Design review of a minibinder against ALG13

The target was the UDP-N-acetylglucosamine transferase subunit ALG13 from Psoroptidia, possibly a single domain of the full protein. Its site was a largely helical surface, with nonpolar side chains bordered by acidic and polar ones. All structures and binding effects described here were computed and would need testing in the laboratory.

Target sequence: MEKKYRKIFITVGTTRFDRLIESLLMPNVISALQQIGCEQLTIQYGRYNDLDQLNLFQMLPNISVKLFDYDYKSFEKYLQNSDLIIGHAGAGTVLEALRMNKSLLIVINNDLMDNHQQELADELAENNYVQCTDIENFPNILCKFNTKNIRPFPIHNPLLFRNFIQNLFNQETTTTTT

Starting binder, 72 residues: MTIKEFFELFEDELGDDVDEYMEDPGFEEVADEPVTKAGVRKAIKVIRNNPKLSPPAKIILRAGLLAWEESQ

Computed backbone of the complex, before any changes:
């Protein structure tokens, strides 16, 4: 029985992961997105700045594409509305995805991830809470993506956990404002 | 702020898991460390190596510390 992932959210967080963004224009990745049932693709591209490449996303057949560099006010909404979250998943994005019980495919970028981030991603995958891939295997893993063996993460108090995450971001914003 | 005070912010989210860790003798190794990049990284290593914590507890505690570091 095939599960369809109609709304897919691609995120690079606050990092630069140009290879992931560019991979989405490769024919084999476009085919994988279509094969798993993608109808809407939201891409948070961060610091990626090749405007000609970004414009090509408007030509993807049968996939509605939304693009933005950063939208901190709406980030939780993009996560909540998605069927599948793909990309570089810093600890904040991981915590939100786990709190919301969302399907998460972490794409490893060795240039961006430090040892502790890599260890966290590996442990999540070893315990079947998420799936991981590197950029080379991303097309093959994506076309076969499913959550048959993925376990829900045991978060006791999701509403209280949301408050913790919000408090982290408020502390960051108060140190930099005028 | 210390690692102990930081985890008190998590206490309600995970309840018994956080309370049990804060009373574990291994927690004393990091409880008084300041919440700085160095203190957080020491705590992440100590939590990862704790033989009594469940995988979900190890994951969520370390993710919280890493999220703090990312927000700096």

The starting binder laid its fifth helix across target Leu95, Leu120 and Phe153. Its first helix met target Phe161, Phe164 and Leu168, and its fourth met target His116 and Glu119. Each round made replacements in the binder and was compared with the baseline, meaning the best design up to that point.

Round 1. R62M made the modelled interaction stronger and became the baseline. Binder Arg62, on the fifth helix, had formed a salt bridge with target Glu123, whereas methionine packed against target Glu119, Leu120 and Glu123. A flexible, uncharged side chain probably suited this spot because it could cover both the leucine and the nonpolar stems of the glutamates. Binder Glu13 also moved from target Leu160 and Phe164 toward Ile155 and His156.

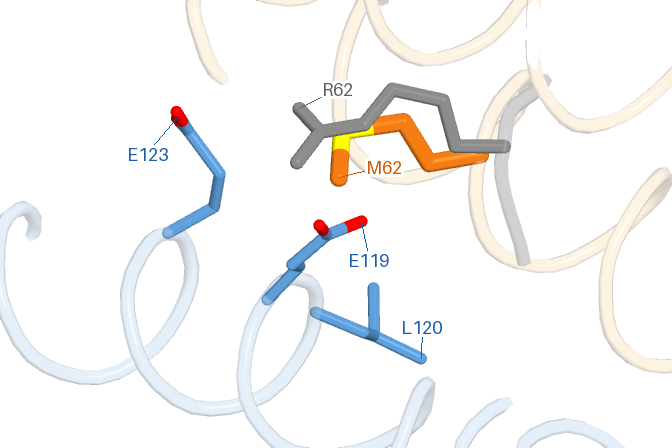
R62M beside target Glu119, Leu120 and Glu123, with the old side chain in gray, the new one in orange and target residues in blue. Here and below, any dashes link polar atoms that lie close in one sampled model; a bond that most other predictions lack is treated as absent in the text.

Round 2. A63M left the predicted stability about the same and was not kept. Binder Ala63 faced target Leu95 and Leu120, and methionine extended that contact to Val94, Leu98 and Phe153. Binder Glu70, however, lost its hydrogen bond to target Gln117. The pocket apparently had room for a longer chain, but filling it brought no net benefit.

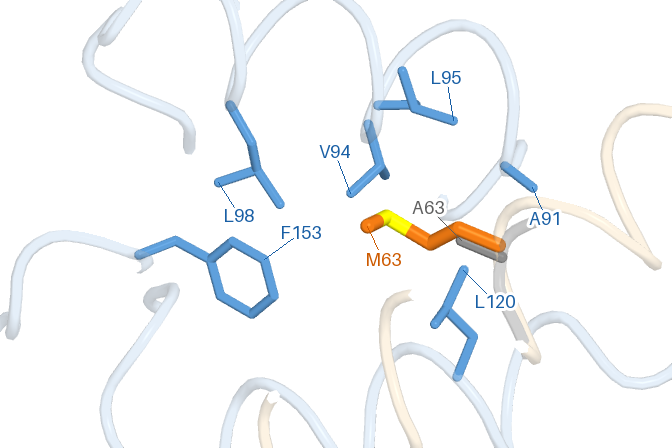
A63M among target Ala91, Val94, Leu95, Leu98, Leu120 and Phe153.

Round 3. With S71W, the modelled interaction weakened, and the baseline stayed. Near the end of the fifth helix, binder Ser71 had rested against target Leu168 and Phe169, while tryptophan kept only Phe169. Binder Phe10 and Glu13 lost packing too, suggesting that the bulky ring disturbed how the neighboring first helix sat.

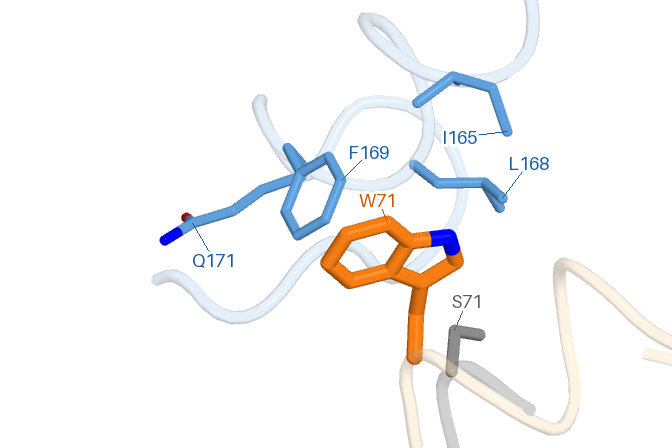
S71W near target Ile165, Leu168, Phe169 and Gln171.

Round 4. F6L and F10L together were predicted to destabilize the complex and were dropped. On the binder's first helix, Phe6 had packed against target Phe164, and Phe10 against Leu160, Phe161 and Phe164. Leu6 only grazed the target, and Leu10 retained just Phe164. The smaller side chains probably covered this nonpolar patch less fully, although the pair did not show which loss mattered more.

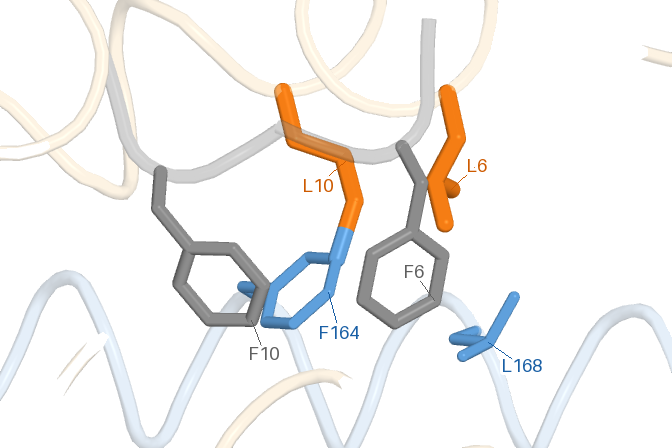
F6L and F10L near target Phe164 and Leu168, with the old binder laid onto the new pose.

Round 5. Combining E13Q with P55T gave a weaker modelled interaction, so neither was retained. Like the glutamate before it, binder Gln13 hydrogen-bonded to the backbone of target His156 and Asn157, but it lost the other hydrogen bond to His156 and the packing against Ile155. Binder Thr55 met target Asn127 as proline had. Either the altered loop contacts or the loss of proline's rigidity could have been responsible.

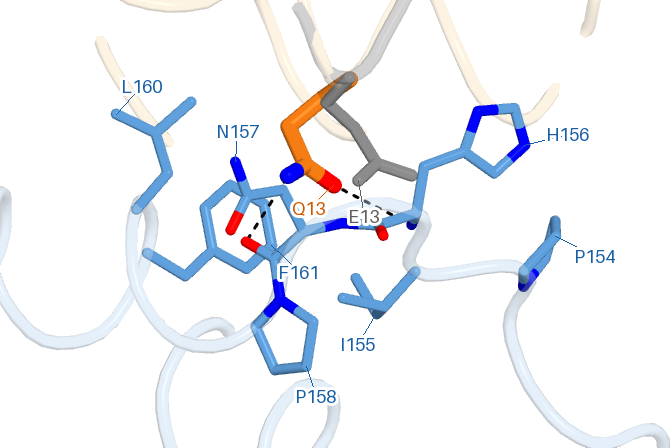
E13Q beside the target stretch from Pro154 to Phe161, including His156 and Asn157.

Round 6. K37I with R48K neither stabilized nor destabilized the predicted complex appreciably, and the baseline held. Binder position 37 made no lasting target contact with either side chain. Also on the fourth helix, Lys48 formed a salt bridge with target Glu119, where Arg48 had paired with Glu123. Either positive side chain seemed able to find a partner on this acidic face.

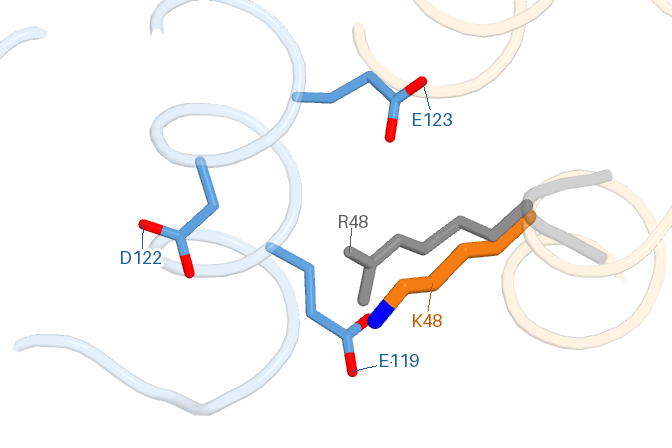
R48K facing target Glu119, Asp122 and Glu123.

Round 7. The pair K58R and A63F was predicted to destabilize the complex severely and was discarded. Binder Arg58 gained a salt bridge with target Glu123, which lysine had scarcely reached. Binder Phe63 touched target Ala91, Val94, Leu98, Leu120, Leu124 and Phe161, but lost alanine's contact with Leu95. A rigid ring may have crowded a pocket that had accepted flexible methionine, though its effect was not separated from that of K58R.

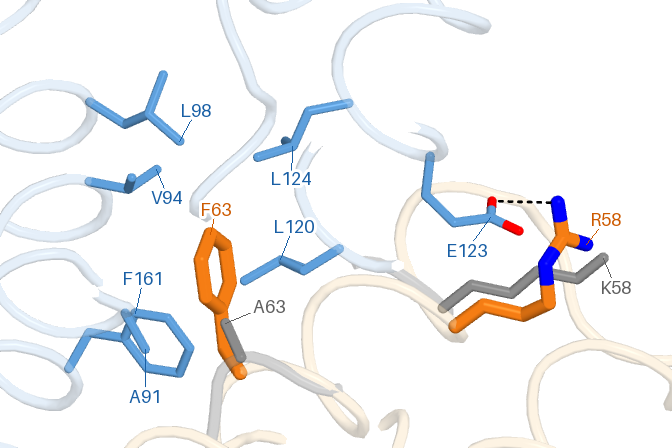
A63F and K58R with target Ala91, Val94, Leu98, Leu120, Glu123, Leu124 and Phe161.

Round 8. After F10Y and L66I, the modelled interaction was essentially unchanged, and neither was carried forward. Binder Tyr10 kept target Phe164 but gave up Leu160 and Phe161, while binder Glu13 and Leu14 picked up contact with Phe164. Binder Ile66 preserved leucine's packing against target His116 and Leu120 and added Ala91. These conservative replacements appeared to redistribute the packing without improving it.

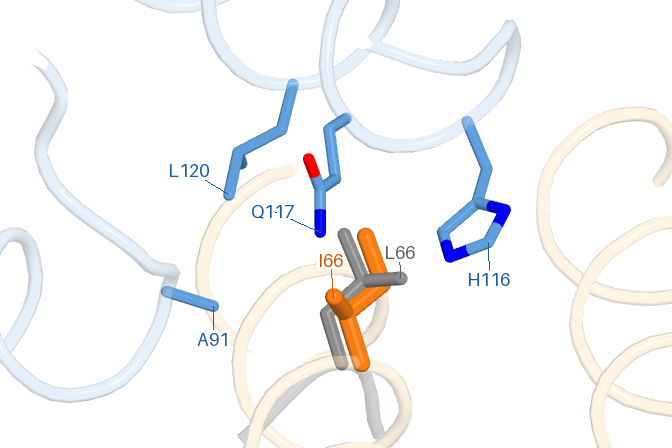
L66I beside target Ala91, His116, Gln117 and Leu120.

Round 9. F6D made the modelled interaction much weaker and was rejected. Binder Phe6 had lain against target Phe164, but aspartate made no stable contact. The binder shifted its pose, and its Glu13 lost hydrogen bonds to target His156. A short, charged side chain was probably a poor substitute for a ring beside this hydrophobic surface.

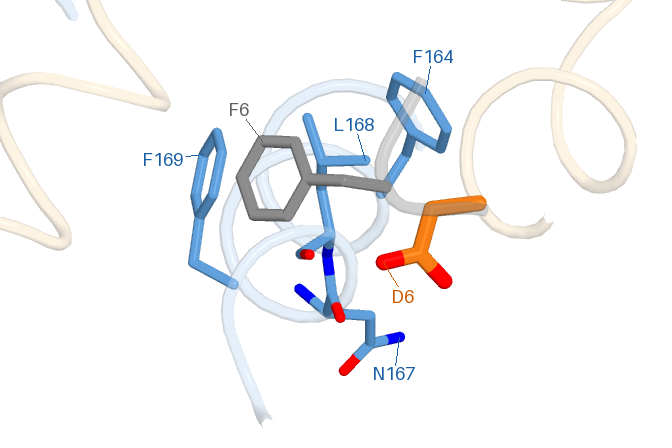
F6D near target Phe164, Asn167, Leu168 and Phe169, with the old binder laid onto the new pose.

Round 10. L9M together with F10Y had little effect on predicted stability, leaving the baseline in place. Binder position 9 stayed marginal, brushing target Gln171 instead of Leu160 and Phe164. Binder Tyr10 kept target Phe164 and exchanged Leu160 and Phe161 for Asn167 and Leu168, while binder Glu13 hydrogen-bonded to Asn167. The first helix seemed able to settle in more than one way along this surface.

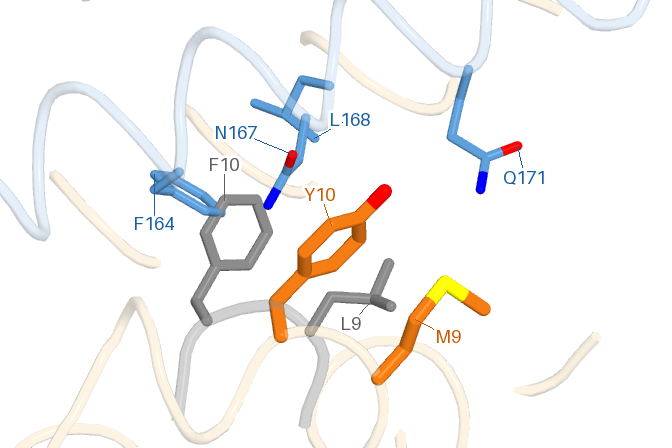
F10Y and L9M near target Phe164, Asn167, Leu168 and Gln171, with the old binder laid onto the new pose.

Round 11. R41A and A67K were predicted to stabilize the complex, and both joined R62M in the baseline. Binder Ala41 still packed against target His116, but lacked arginine's hydrogen bond to it and salt bridge with Asp114. Binder Ala67 had touched target Ala91, whereas lysine reached Leu168 and Phe169, presumably through its long nonpolar stem. Binder Phe6 and Phe10 also gained contact with target Leu168. Fuller coverage of that patch may explain the gain, but neither replacement was tested alone.

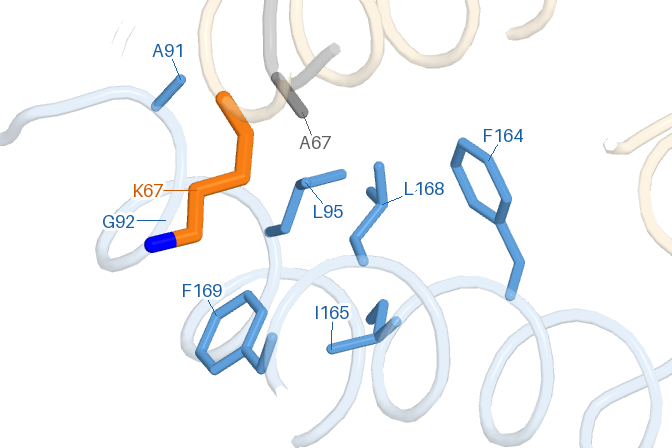
A67K among target Ala91, Gly92, Leu95, Phe164, Ile165, Leu168 and Phe169.

Round 12. The modelled interaction became far weaker with F6L alone, which was not kept. In this baseline binder Phe6 packed against target Leu168, and leucine made no sustained contact. Across the interface, binder Arg48 lost its salt bridge with target Glu119. Since even a nonpolar substitute was costly, the reach of the ring probably mattered as well as its hydrophobicity.

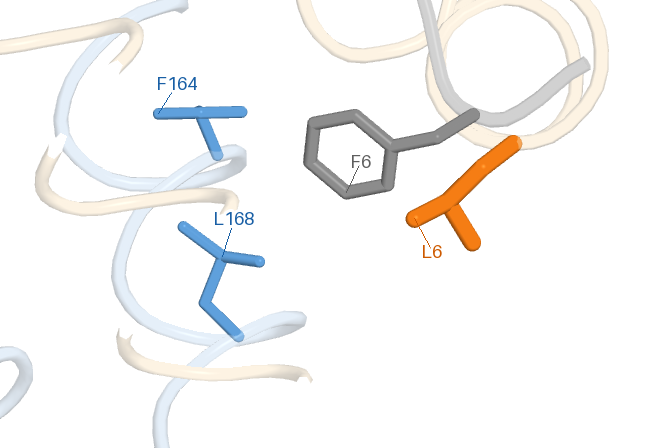
F6L near target Phe164 and Leu168.

Round 13. F10L on its own was predicted to destabilize the complex, and phenylalanine stayed. Binder Phe10 had spanned target Phe164, Asn167 and Leu168, while leucine touched only Phe164. Binder Arg48 again lost contacts with the target's acidic face. Together with the tolerance of tyrosine in paired replacements, this suggested a preference for an aromatic side chain at position 10.

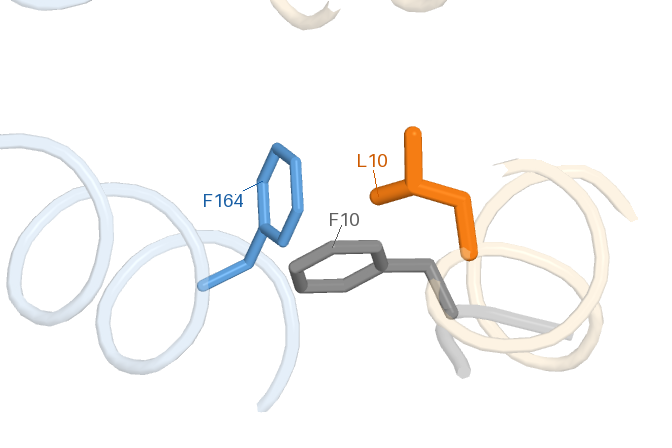
F10L beside target Phe164, with the old binder laid onto the new pose.

Round 14. Pairing E13Q with V30I kept the modelled interaction about as strong as before, so the baseline remained. Binder Gln13 preserved the hydrogen bond to target Asn167 and the packing against Phe164, added a bond to the Phe164 backbone, and lost contact with Asn163. Binder position 30, on the third helix, stayed clear of the target. Hydrogen bonding at position 13 apparently needed no charge here, although the different surroundings meant this could not settle the cause in round 5.

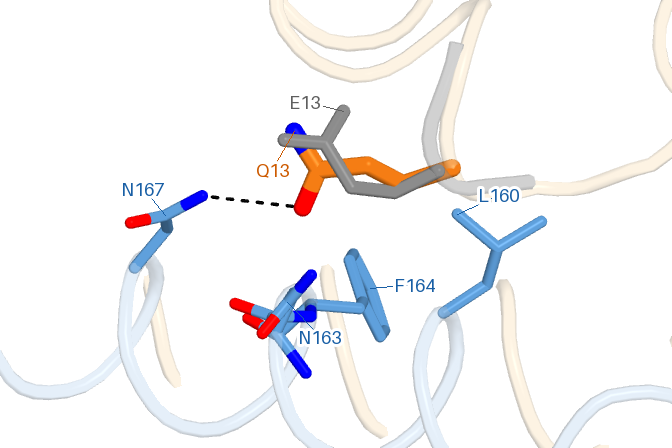
E13Q near target Leu160, Asn163, Phe164 and Asn167.

Round 15. L14W with K37H weakened the modelled interaction, and both were set aside. Binder Trp14 packed against target Phe164 as leucine had, gaining no new partner for its extra bulk. Binder His37 lost lysine's faint contact with target His116. These small differences did not explain the result.

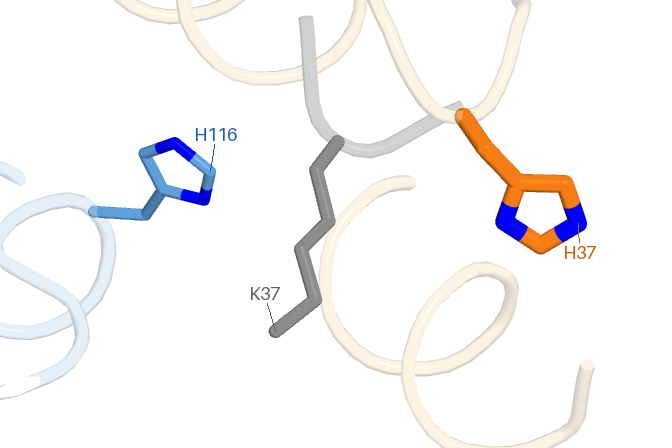
K37H near target His116.

Round 16. A large predicted destabilization followed P55W, which was not adopted. Binder Trp55 kept proline's packing against target Asn127 and added a hydrogen bond to it, while binder Arg48 lost contact with target Asp122. The contacts gave little reason for so large a penalty. Proline may have helped shape the start of the fifth helix, a role that tryptophan, like threonine in round 5, could not fill.

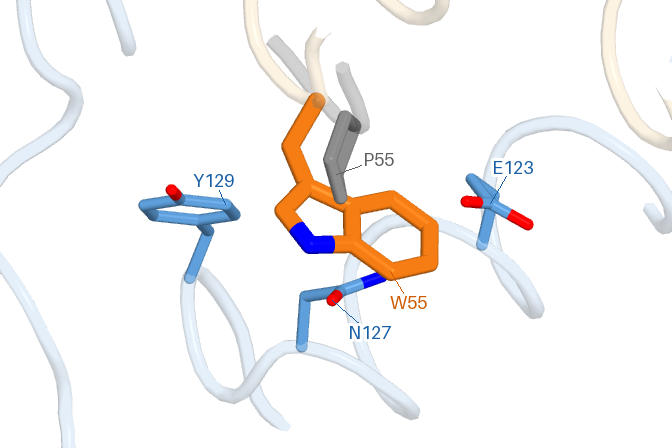
P55W near target Glu123, Asn127 and Tyr129.

Round 17. A41K made no appreciable difference to the modelled interaction, and alanine was retained. Binder Ala41 had packed against target His116, whereas lysine found no consistent partner. That small contact seemed dispensable, and restoring a positive charge did not restore the salt bridge that arginine had made with target Asp114.

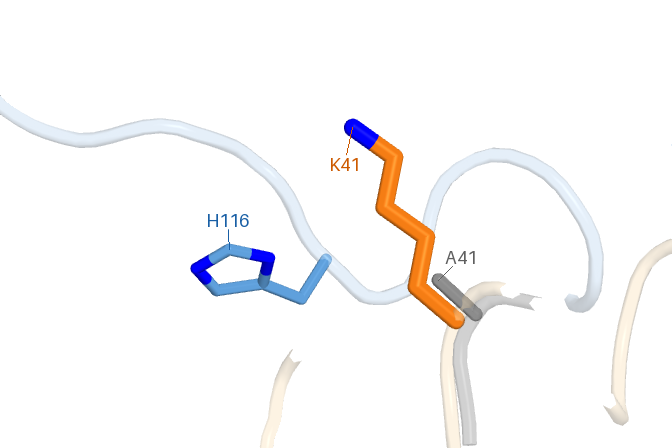
A41K near target His116.

The best design was the one reached in round 11, carrying R41A, R62M and A67K. Its modelled interaction was much stronger than that of the starting binder, and its interface was predicted with confidence.

Final binder: MTIKEFFELFEDELGDDVDEYMEDPGFEEVADEPVTKAGVAKAIKVIRNNPKLSPPAKIILMAGLLKWEESQ

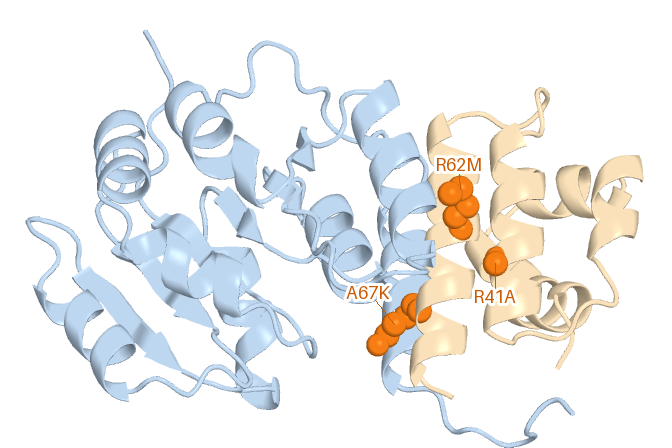
The whole final complex, with the target in pale blue, the binder in pale orange and the side chains that differ from the start as orange spheres.

Overall, the predictions favored a binder whose first and fifth helices covered the target's nonpolar surface. On the first helix, they favored phenylalanine at position 6 and an aromatic ring at position 10, facing the patch around target Phe164 and Leu168, with a hydrogen-bonding side chain at 13 for Asn167. On the fifth, they favored methionine at 62 against target Glu119 and Leu120, and alanine sufficed at 63 beside Leu95. Lysine at 67, reaching target Leu168 and Phe169, was favored in combination with alanine at 41.

Binder Pro56, Ile59 and Ile60 packed around target Phe153 but were never varied. Binder Leu66 covered target His116 and Leu120, and a positive side chain at binder position 48 complemented target Glu119, Glu123 and Glu126. The predictions argued against leucine at binder positions 6 or 10, aspartate at 6, tryptophan at 55 or 71, and Phe63 combined with Arg58. Added bulk and extra contacts alone were poor guides to a stronger modelled interaction.